# Swapping side chains on a nanobody against glutaredoxin

The target was a bacterial glutaredoxin, a small redox protein. All structures and binding effects here were computed, and none was measured.

Target: MAKVRMYCTRFCPYCIMAIRLLTKKGQEIEKIFVDDDPSLRDHMIEESQGRTTVPQIFIDEAHIGGYTDMVQLDHNDALDSLLTAEAAI

Starting nanobody: EVQLVESGGGLVQAGGSLGLSCSASGLISGIIRMGWYRQAPGKQREFVARILSSGSIRYADTVKGRFTISRDNAKNTVYLQMNSLKPEDTAVYYCSSILRPYGKYWGQGTLVTVSS

In silico complex, binder last:
């Protein structure tokens, strides 16, 4: 399984939904909480190509975007191949 | 829309080497992954190698140590250097990409034949 890292806040609905989707696929998630942490939020923005919102999701350090980006990739059958490179076509 | 064009396929003797390339053109911002799959006659398409936008690389166990994937970001091109080729490497090799958020794209394939 790939390594998933996600910038989030504790009560963000899209963060909760992103965690739920990845957990349903059996994926462990390194969660980075940016609640009231301007330095960590600045780091998120730098890694996320200037995006300022949560969640921001990374798979093997590649930026895949926020919740809606991830849902679209999943709908288009691309997310599983990012999580398990050998198994999905 | 993204177009992927493979080149470099051909006939090579066992133990030889061959380099493949794949150029991406069109709306290419947001590429998360480029990679190679292959399909031998009568078999399912199988993973060979991929490189992520982060630089993270993975290989299928069957090609580790013999194949090297690399990229040239300026040219939006990914390469597959295939060394120590075996007859079981004979296949159509397909370039693939994943574009955020649109999904997967495939090239038309390039045939590699390894004779004994």
């Amino acid at each position: 399984m790939a390594k998933v890292r996600m910038y989030c806040t504790r009560f963000c609905p899209y963060c909760i939904m992103a965690i739920r989707l990845l957990t349903k696929k059996g994926q462990e998630i390194e969660k980075i909480f940016v609640d009231d942490d301007p330095s960590l939020r600045d780091h998120m923005i730098e890694e996320s190509q200037g995006r300022t919102t949560v969640p921001q999701i990374f798979i093997d350090e590649a930026h895949i975007g926020g919740y809606t980006d991830m849902v679209q990739l999943d709908h288009n059958d691309a997310l599983d191949s990012l999580l398990t490179a050998e198994a999905a076509i | 829309e993204v177009q992927l064009v493979e080149s470099g396929g051909g006939l090579v003797q066992a133990g030889g080497s061959l380099g493949l390339s794949c150029s991406a053109s069109g709306l290419i911002s947001g590429i998360i992954r480029m990679g190679w799959y292959r399909q031998a006659p009568g078999k399912q398409r199988e993973f060979v190698a991929r490189i992520l936008s982060s630089g993270s690389i993975r290989y299928a166990d069957t090609v580790k140590g013999r194949f090297t994937i690399s990229r040239d970001n300026a040219k939006n091109t990914v390469y597959l250097q295939m060394n120590s080729l075996k007859p079981e490497d004979t296949a159509v090799y397909y370039c693939s990409s994943i574009l955020r958020p649109y999904g997967k794209y495939w090239g038309q394939g390039t045939l590699v034949t390894v004779s004994s």

Numbering runs sequentially along each chain, without an antibody scheme. The nanobody's CDR2 loop lay against target residues Asp60 to Ala62, with its Arg50 and Arg58 forming salt bridges to Asp60. CDR1 rested on target Ile64 and Leu82, CDR3 reached from His63 across to Asn76 and Ala78, and the framework met the target's tail at Glu86 and Ile89.

Each step modified the baseline, the best design so far. Below, swapped residues are the binder's, and the residues they touch are the target's.

## Step 1: Y102R

Tyr102, in CDR3, hydrogen-bonded to Asn76 through its backbone. Y102R likely favored complex formation and became the baseline. Arginine kept that bond, and binder Ile32 gained contact with Leu73. No new arginine contact explained the gain.

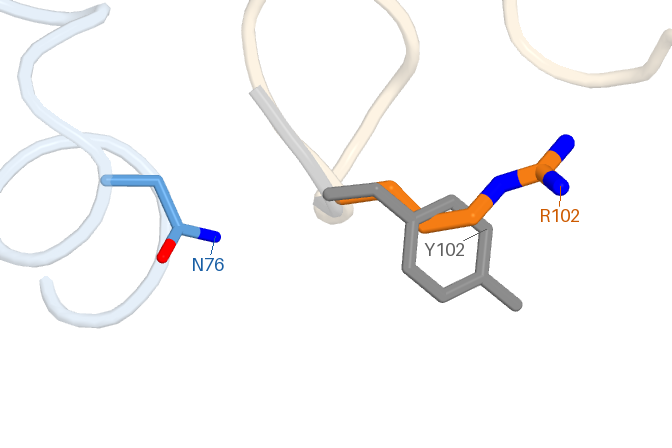
Y102R beside target Asn76, with the old side chain gray, the new one orange and target residues blue. The close-ups each come from a single predicted structure, whose polar contacts are dashed; the text follows the consensus of the predictions, so the two can differ.

## Step 2: L52M/P101G

Leu52, in CDR2, lay against Asp60 and Ala62, while Pro101, in CDR3, met Asp69 and Gln72. The pair was predicted to strengthen binding and was carried forward. Met52 additionally reached Ile59 and Leu82. Gly101 only grazed the target, but binder Arg100 gained packing against His63 and Gly65. Methionine's reach, glycine's flexibility or both may have outweighed contacts lost by binder Ile32 and Tyr37.

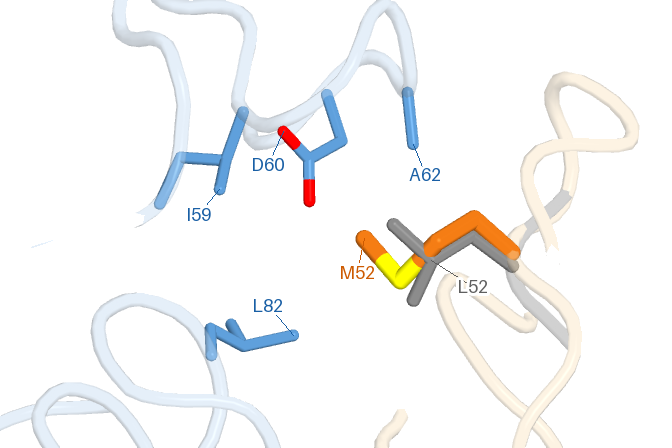
L52M with target Ile59, Asp60, Ala62 and Leu82.

## Step 3: G101L/R102T

Gly101 skimmed Asp69, Gln72 and Leu73, and Arg102 made the backbone bond to Asn76. The short version was likely worse binding, so the baseline stayed. That bond disappeared, and binder Arg100 traded its packing along His63 to Gly65 for a bond to the Ile64 backbone. Either swap may have distorted the loop.

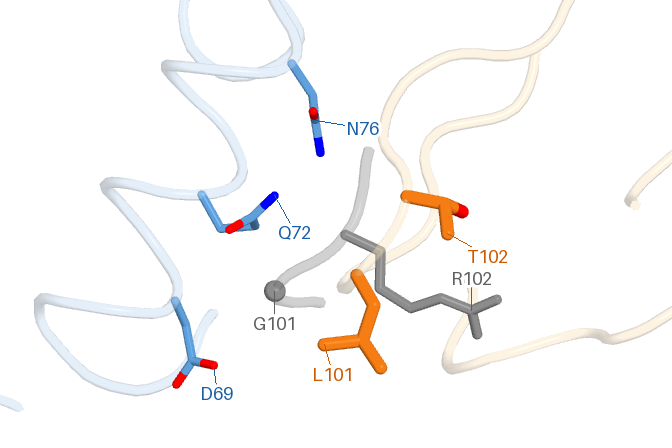
G101L/R102T with target Asp69, Gln72 and Asn76.

## Step 4: R33M/K104R

Arg33, in CDR1, hydrogen-bonded to Ser81 and leaned on Leu82; Lys104, in CDR3, also bonded to Ser81. Predicted affinity rose, and both swaps joined the baseline. Met33 retained Leu82, Arg104 retained Ser81, and binder Arg50 gained bonds to both residues' backbones. Removing Arg33 may have freed that spot for Arg50, though neither swap was tested alone.

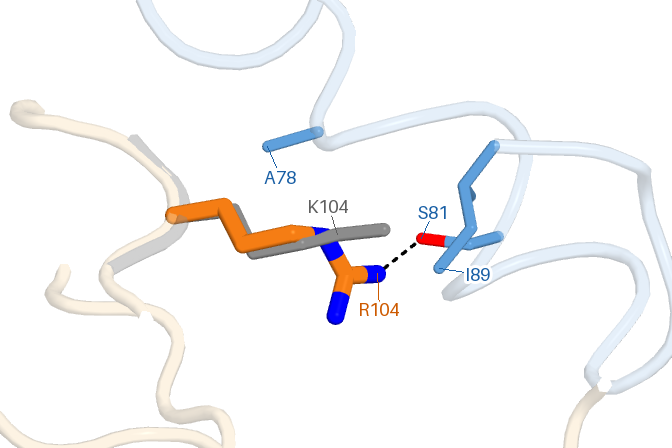
K104R with target Ala78, Ser81 and Ile89.

## Step 5: S53V/S54T

In CDR2, Ser53 brushed Ala62 and His63, while Ser54 bonded to the Asp60 backbone and nestled against Glu61 and Ala62. Following the swaps, the modelled complex showed greatly impaired binding, and they were dropped. Thr54 preserved serine's contacts and Val53 met Ala62, but binder Met52 lost Ile59, and binder Arg50 its packing on Leu82. Two branched side chains may have crowded the loop.

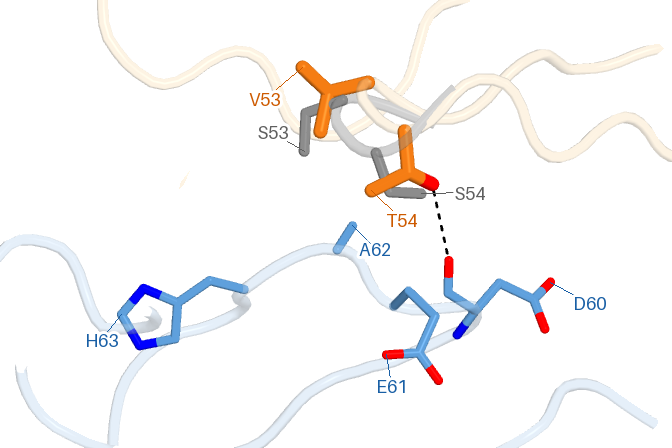
S53V/S54T with target Asp60, Glu61, Ala62 and His63.

## Step 6: I32W/G103F

Ile32, in CDR1, rested on Ile64, and Gly103, in CDR3, lightly touched Leu73, Asn76 and Ala78. This pair was notable for a large drop in predicted binding and was discarded. No reliable binding pose emerged, so crowding by the aromatic rings was only a guess.

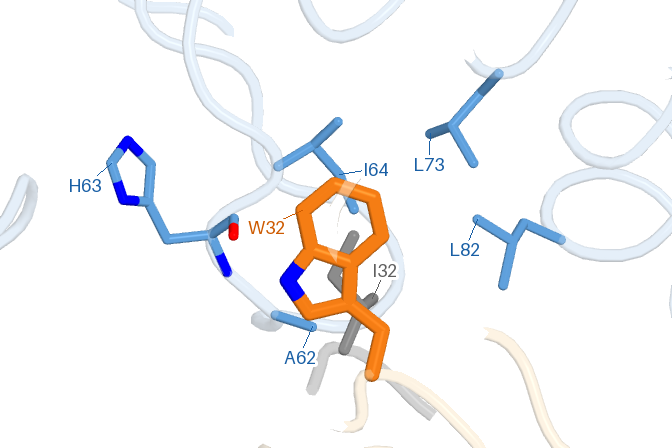
I32W near target Ile64, Leu73 and Leu82.

## Step 7: S54Y/R104T

Ser54 bonded to the Asp60 backbone, and Arg104 to Ser81. S54Y/R104T likely disfavored complex formation strongly and was rejected. Both bonds vanished, and the new residues scarcely met the target. Tyrosine was plausibly too large for its site, and threonine too short to reach Ser81.

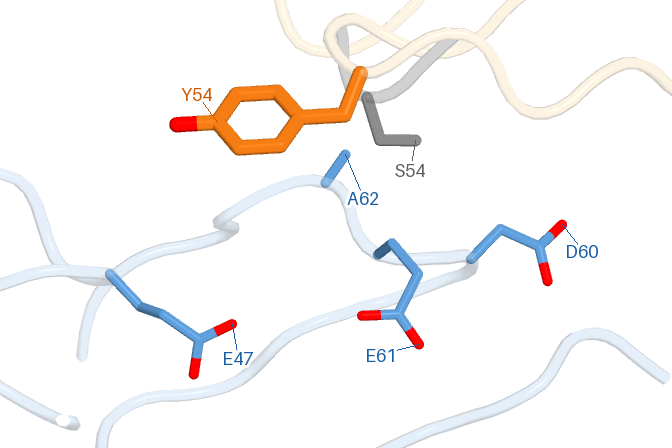
S54Y with target Glu47, Asp60, Glu61 and Ala62.

## Step 8: L99R/G101L

In CDR3, Leu99 and Gly101 both grazed Leu73, the latter also Asp69 and Gln72. The pair was predicted to weaken binding and was set aside. Arg99 added no contact. Leu101 met Asp69, but binder Ile32 lost Ile64 and binder Arg100 lost Gly65. Both Leu101 designs had shifted Arg100's contacts, suggesting that glycine suited this loop better.

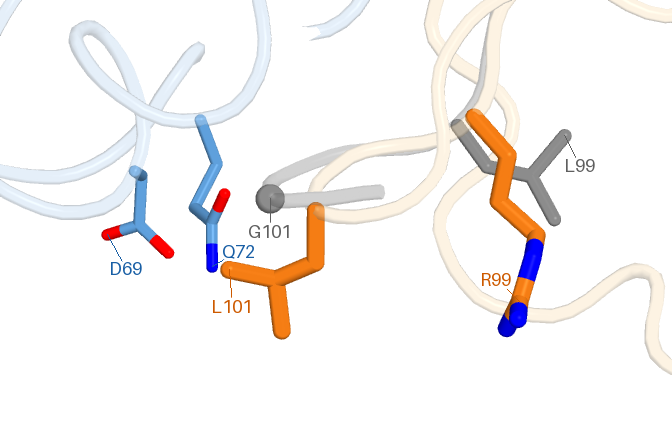
L99R/G101L with target Asp69 and Gln72.

## Step 9: S56R/R102N

Ser56, in CDR2, lay against Asp60, and Arg102 bonded to Asn76. In short, binding likely changed little, and the baseline stood. Arg56 still touched Asp60 but approached the similarly charged Lys3. Asn102 kept the Asn76 bond, as a backbone interaction allows.

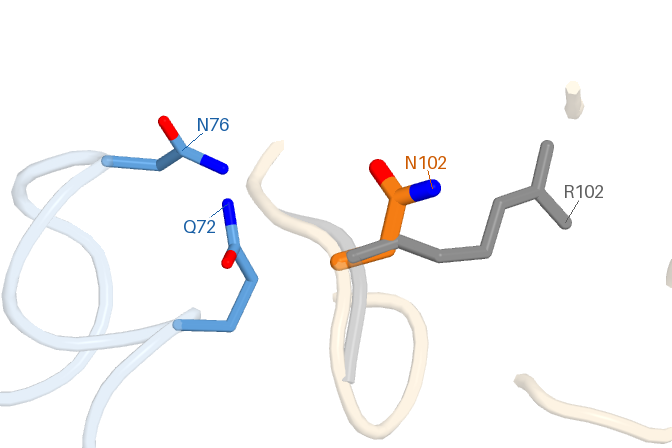
R102N with target Gln72 and Asn76.

## Step 10: I32L

Ile32 sat against Ile64. With I32L, predicted affinity was about level, and the swap was not kept. Leucine made the same contact, so either similarly sized hydrophobic residue apparently served.

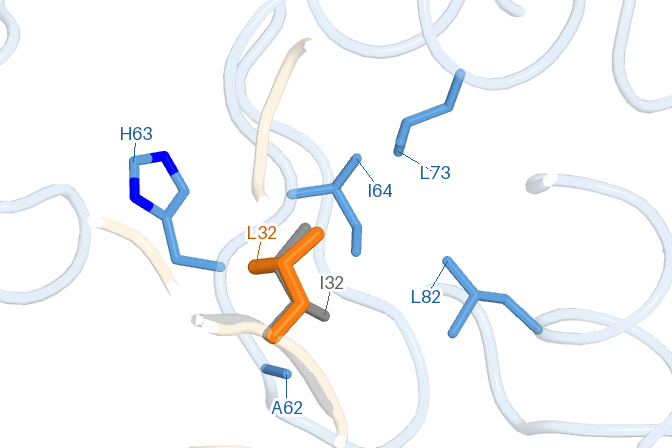
I32L near target Ile64, Leu73 and Leu82.

## Step 11: I98V

Ile98, in CDR3, covered Ala78 and Leu82. Following I98V, modelled binding was essentially unchanged, and isoleucine stayed. The shorter valine gave up Ala78 but held Leu82, suggesting that the Ala78 contact contributed little.

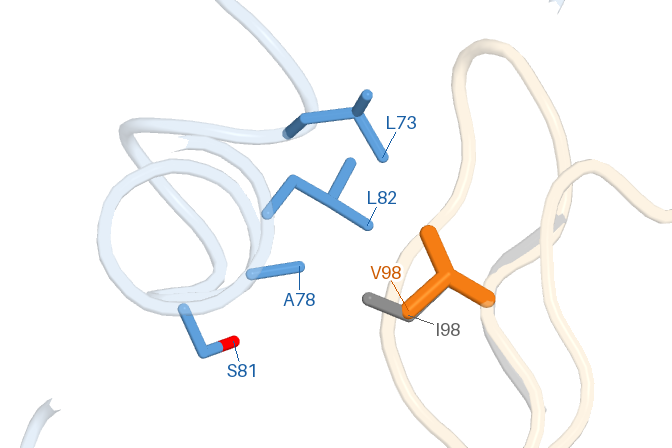
I98V with target Leu73, Ala78, Ser81 and Leu82.

## Step 12: M52V/R100Y

Met52 spanned Ile59, Ala62 and Leu82. Arg100, in CDR3, bonded to the His63 backbone and lay along His63 to Gly65 and Asp69. The pair merited attention for sharply impairing predicted binding, and was dropped. Val52 reached only Ala62. Tyr100 bonded to Arg51 and Asp69 but lost His63. The new bonds apparently could not offset lost reach or lost positive charge near Asp69.

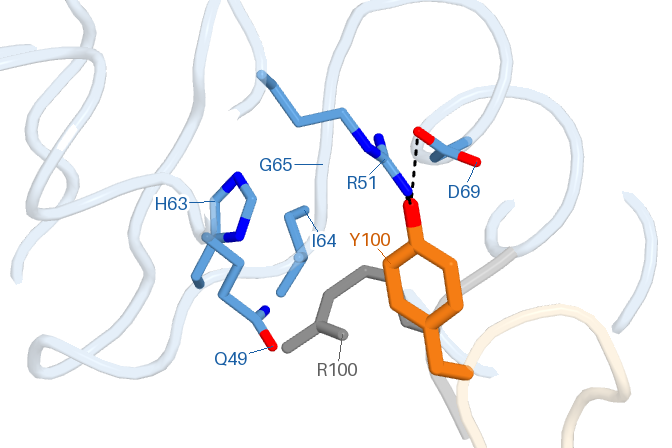
R100Y with target Arg51, His63, Ile64, Gly65 and Asp69.

## Step 13: S54I/R100T

Ser54 and Arg100 bonded to the backbones of Asp60 and His63, respectively. S54I/R100T likely worked strongly against complex formation and was rejected. Both residues lost their bonds, although binder Ser56 picked up the Asp60 backbone. Isoleucine has no hydroxyl, and Thr100, probably too short, touched only Asp69.

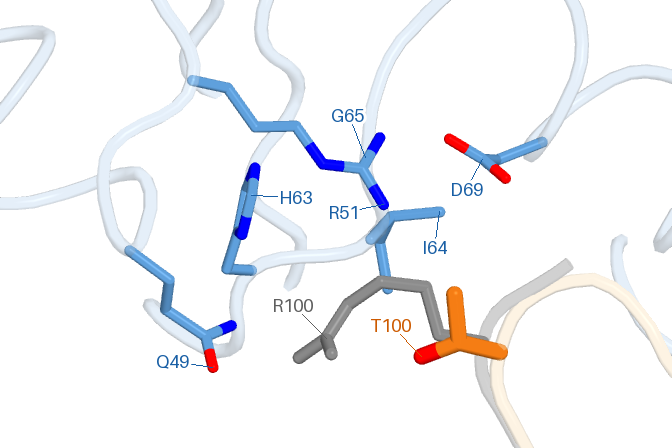
R100T with target His63, Ile64, Gly65 and Asp69.

## Step 14: R50W/R102L

Arg50, in CDR2, paired with Asp60 and bonded to the Ser81 and Leu82 backbones; Arg102 bonded to Asn76. The swaps were predicted to weaken binding greatly and were discarded. Trp50 lay against Ser81, Leu82 and Ala85 without those polar links. Since Leu102 kept its bond, losing Arg50 was the likelier cause.

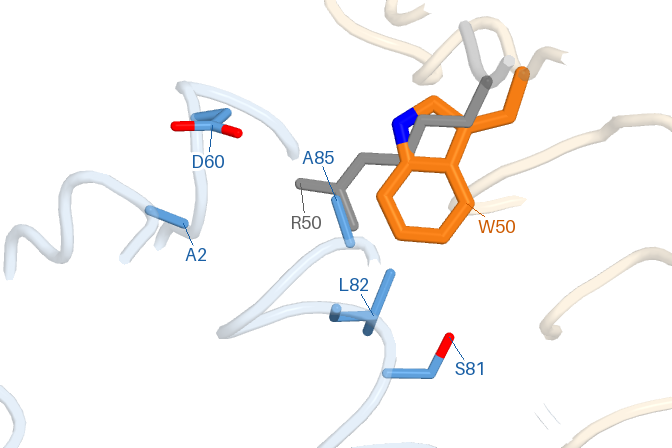
R50W with target Asp60, Ser81, Leu82 and Ala85.

## Step 15: I98L

Ile98 contacted Ala78 and Leu82. The upshot of I98L was likely worse binding, so the baseline remained. Leucine kept both contacts, but binder Met33 lost Leu82 and binder Met52 lost Ile59. Isoleucine and valine both branch next to the backbone, a shape that may have better preserved the surrounding fit.

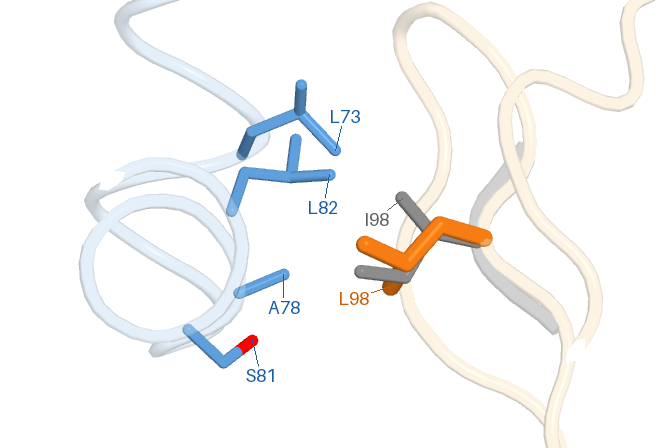
I98L with target Leu73, Ala78, Ser81 and Leu82.

## Step 16: Y59F

Tyr59, in CDR2, just brushed Glu86. Predicted affinity stayed roughly flat with Y59F, which was not adopted. Phenylalanine was equally peripheral, so the hydroxyl appeared dispensable.

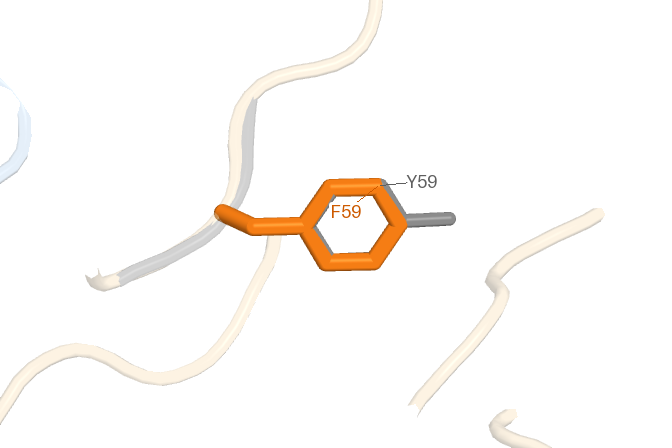
Y59F, with no target residue close enough to draw.

## Step 17: R50T/Y59H

Arg50 linked Asp60 with Ser81 and Leu82, while Tyr59 grazed Glu86. Following these swaps, modelled binding was severely impaired, and they were dropped. The nanobody shifted position, and neither new residue held a stable contact. Given the earlier Trp50 result, losing Arg50 was again the main suspect.

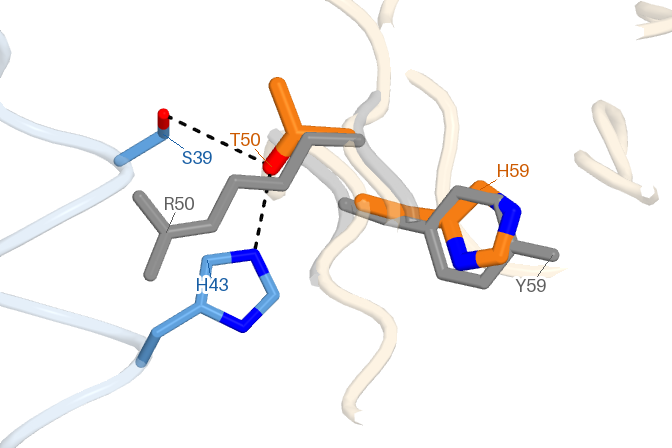
R50T/Y59H with target Ser39 and His43, the old binder overlaid on the new pose.

## Step 18: M52L/R104T

Met52 touched Ile59, Ala62 and Leu82, and Arg104 bonded to Ser81. The pair was of interest because it impaired predicted binding; it was not kept. Leu52 retained only Ala62, Thr104 lost Ser81, and binder Arg50 lost its hold on Ser81 and Leu82. Shorter reach at either position could account for this.

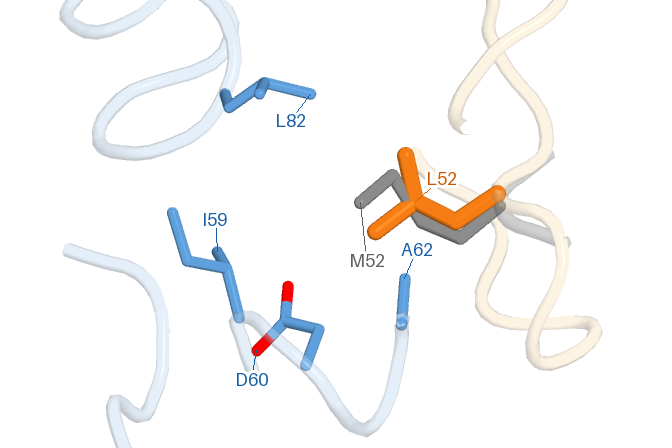
M52L with target Ile59, Asp60, Ala62 and Leu82.

## Step 19: G103S

Gly103 skimmed Leu73, Asn76 and Ala78. G103S likely left complex formation about unaffected, and the baseline stood. Serine settled against Asn76, suggesting room for a small side chain but little benefit.

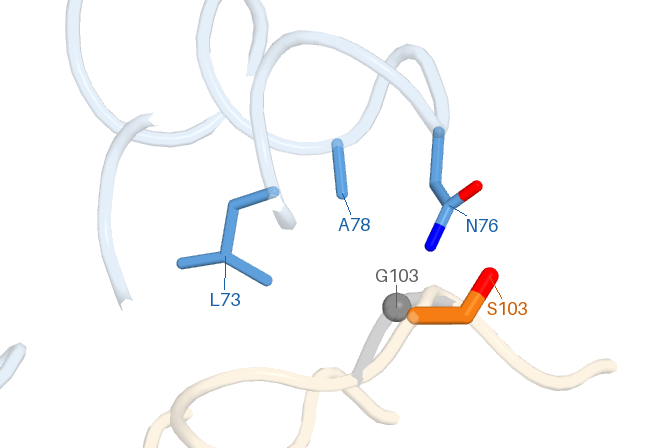
G103S with target Leu73, Asn76 and Ala78.

## The final design

The best design came from step 4 and carried R33M/L52M/P101G/Y102R/K104R. It was predicted to bind far better than the start, with a confidently modelled interface.

Final nanobody: EVQLVESGGGLVQAGGSLGLSCSASGLISGIIMMGWYRQAPGKQREFVARIMSSGSIRYADTVKGRFTISRDNAKNTVYLQMNSLKPEDTAVYYCSSILRGRGRYWGQGTLVTVSS

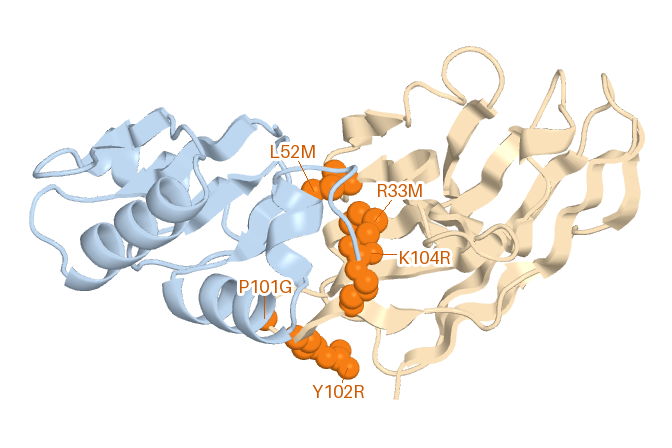
The final complex, with the target pale blue, the binder pale orange and side chains differing from the start as orange spheres.

## What this target wants

The predictions favored a hydrophobic core secured by long polar side chains. On the binder, Met33, Met52 and isoleucine or valine at 98 covered target Leu82, while isoleucine or leucine at 32 met target Ile64. Around them, binder Arg50 tied target Asp60 to the Ser81 and Leu82 backbones, alongside a second salt bridge from binder Arg58. Binder Arg100 followed the target's His63 strand, and binder Arg104 reached target Ser81.

Small residues were favored at binder positions 54, 101 and 103: serine to bond with the target Asp60 backbone, glycine, and glycine or serine, respectively. Position 102 bound target Asn76 through its backbone, with arginine preferred over tyrosine.

The predictions argued against replacing binder Arg50 or Arg100, shortening 52 or 104, enlarging 54, putting leucine at 98 or 101, and placing aromatics at both 32 and 103. Except for Leu98, those warnings came from paired swaps, so the blame on any single position remained an inference.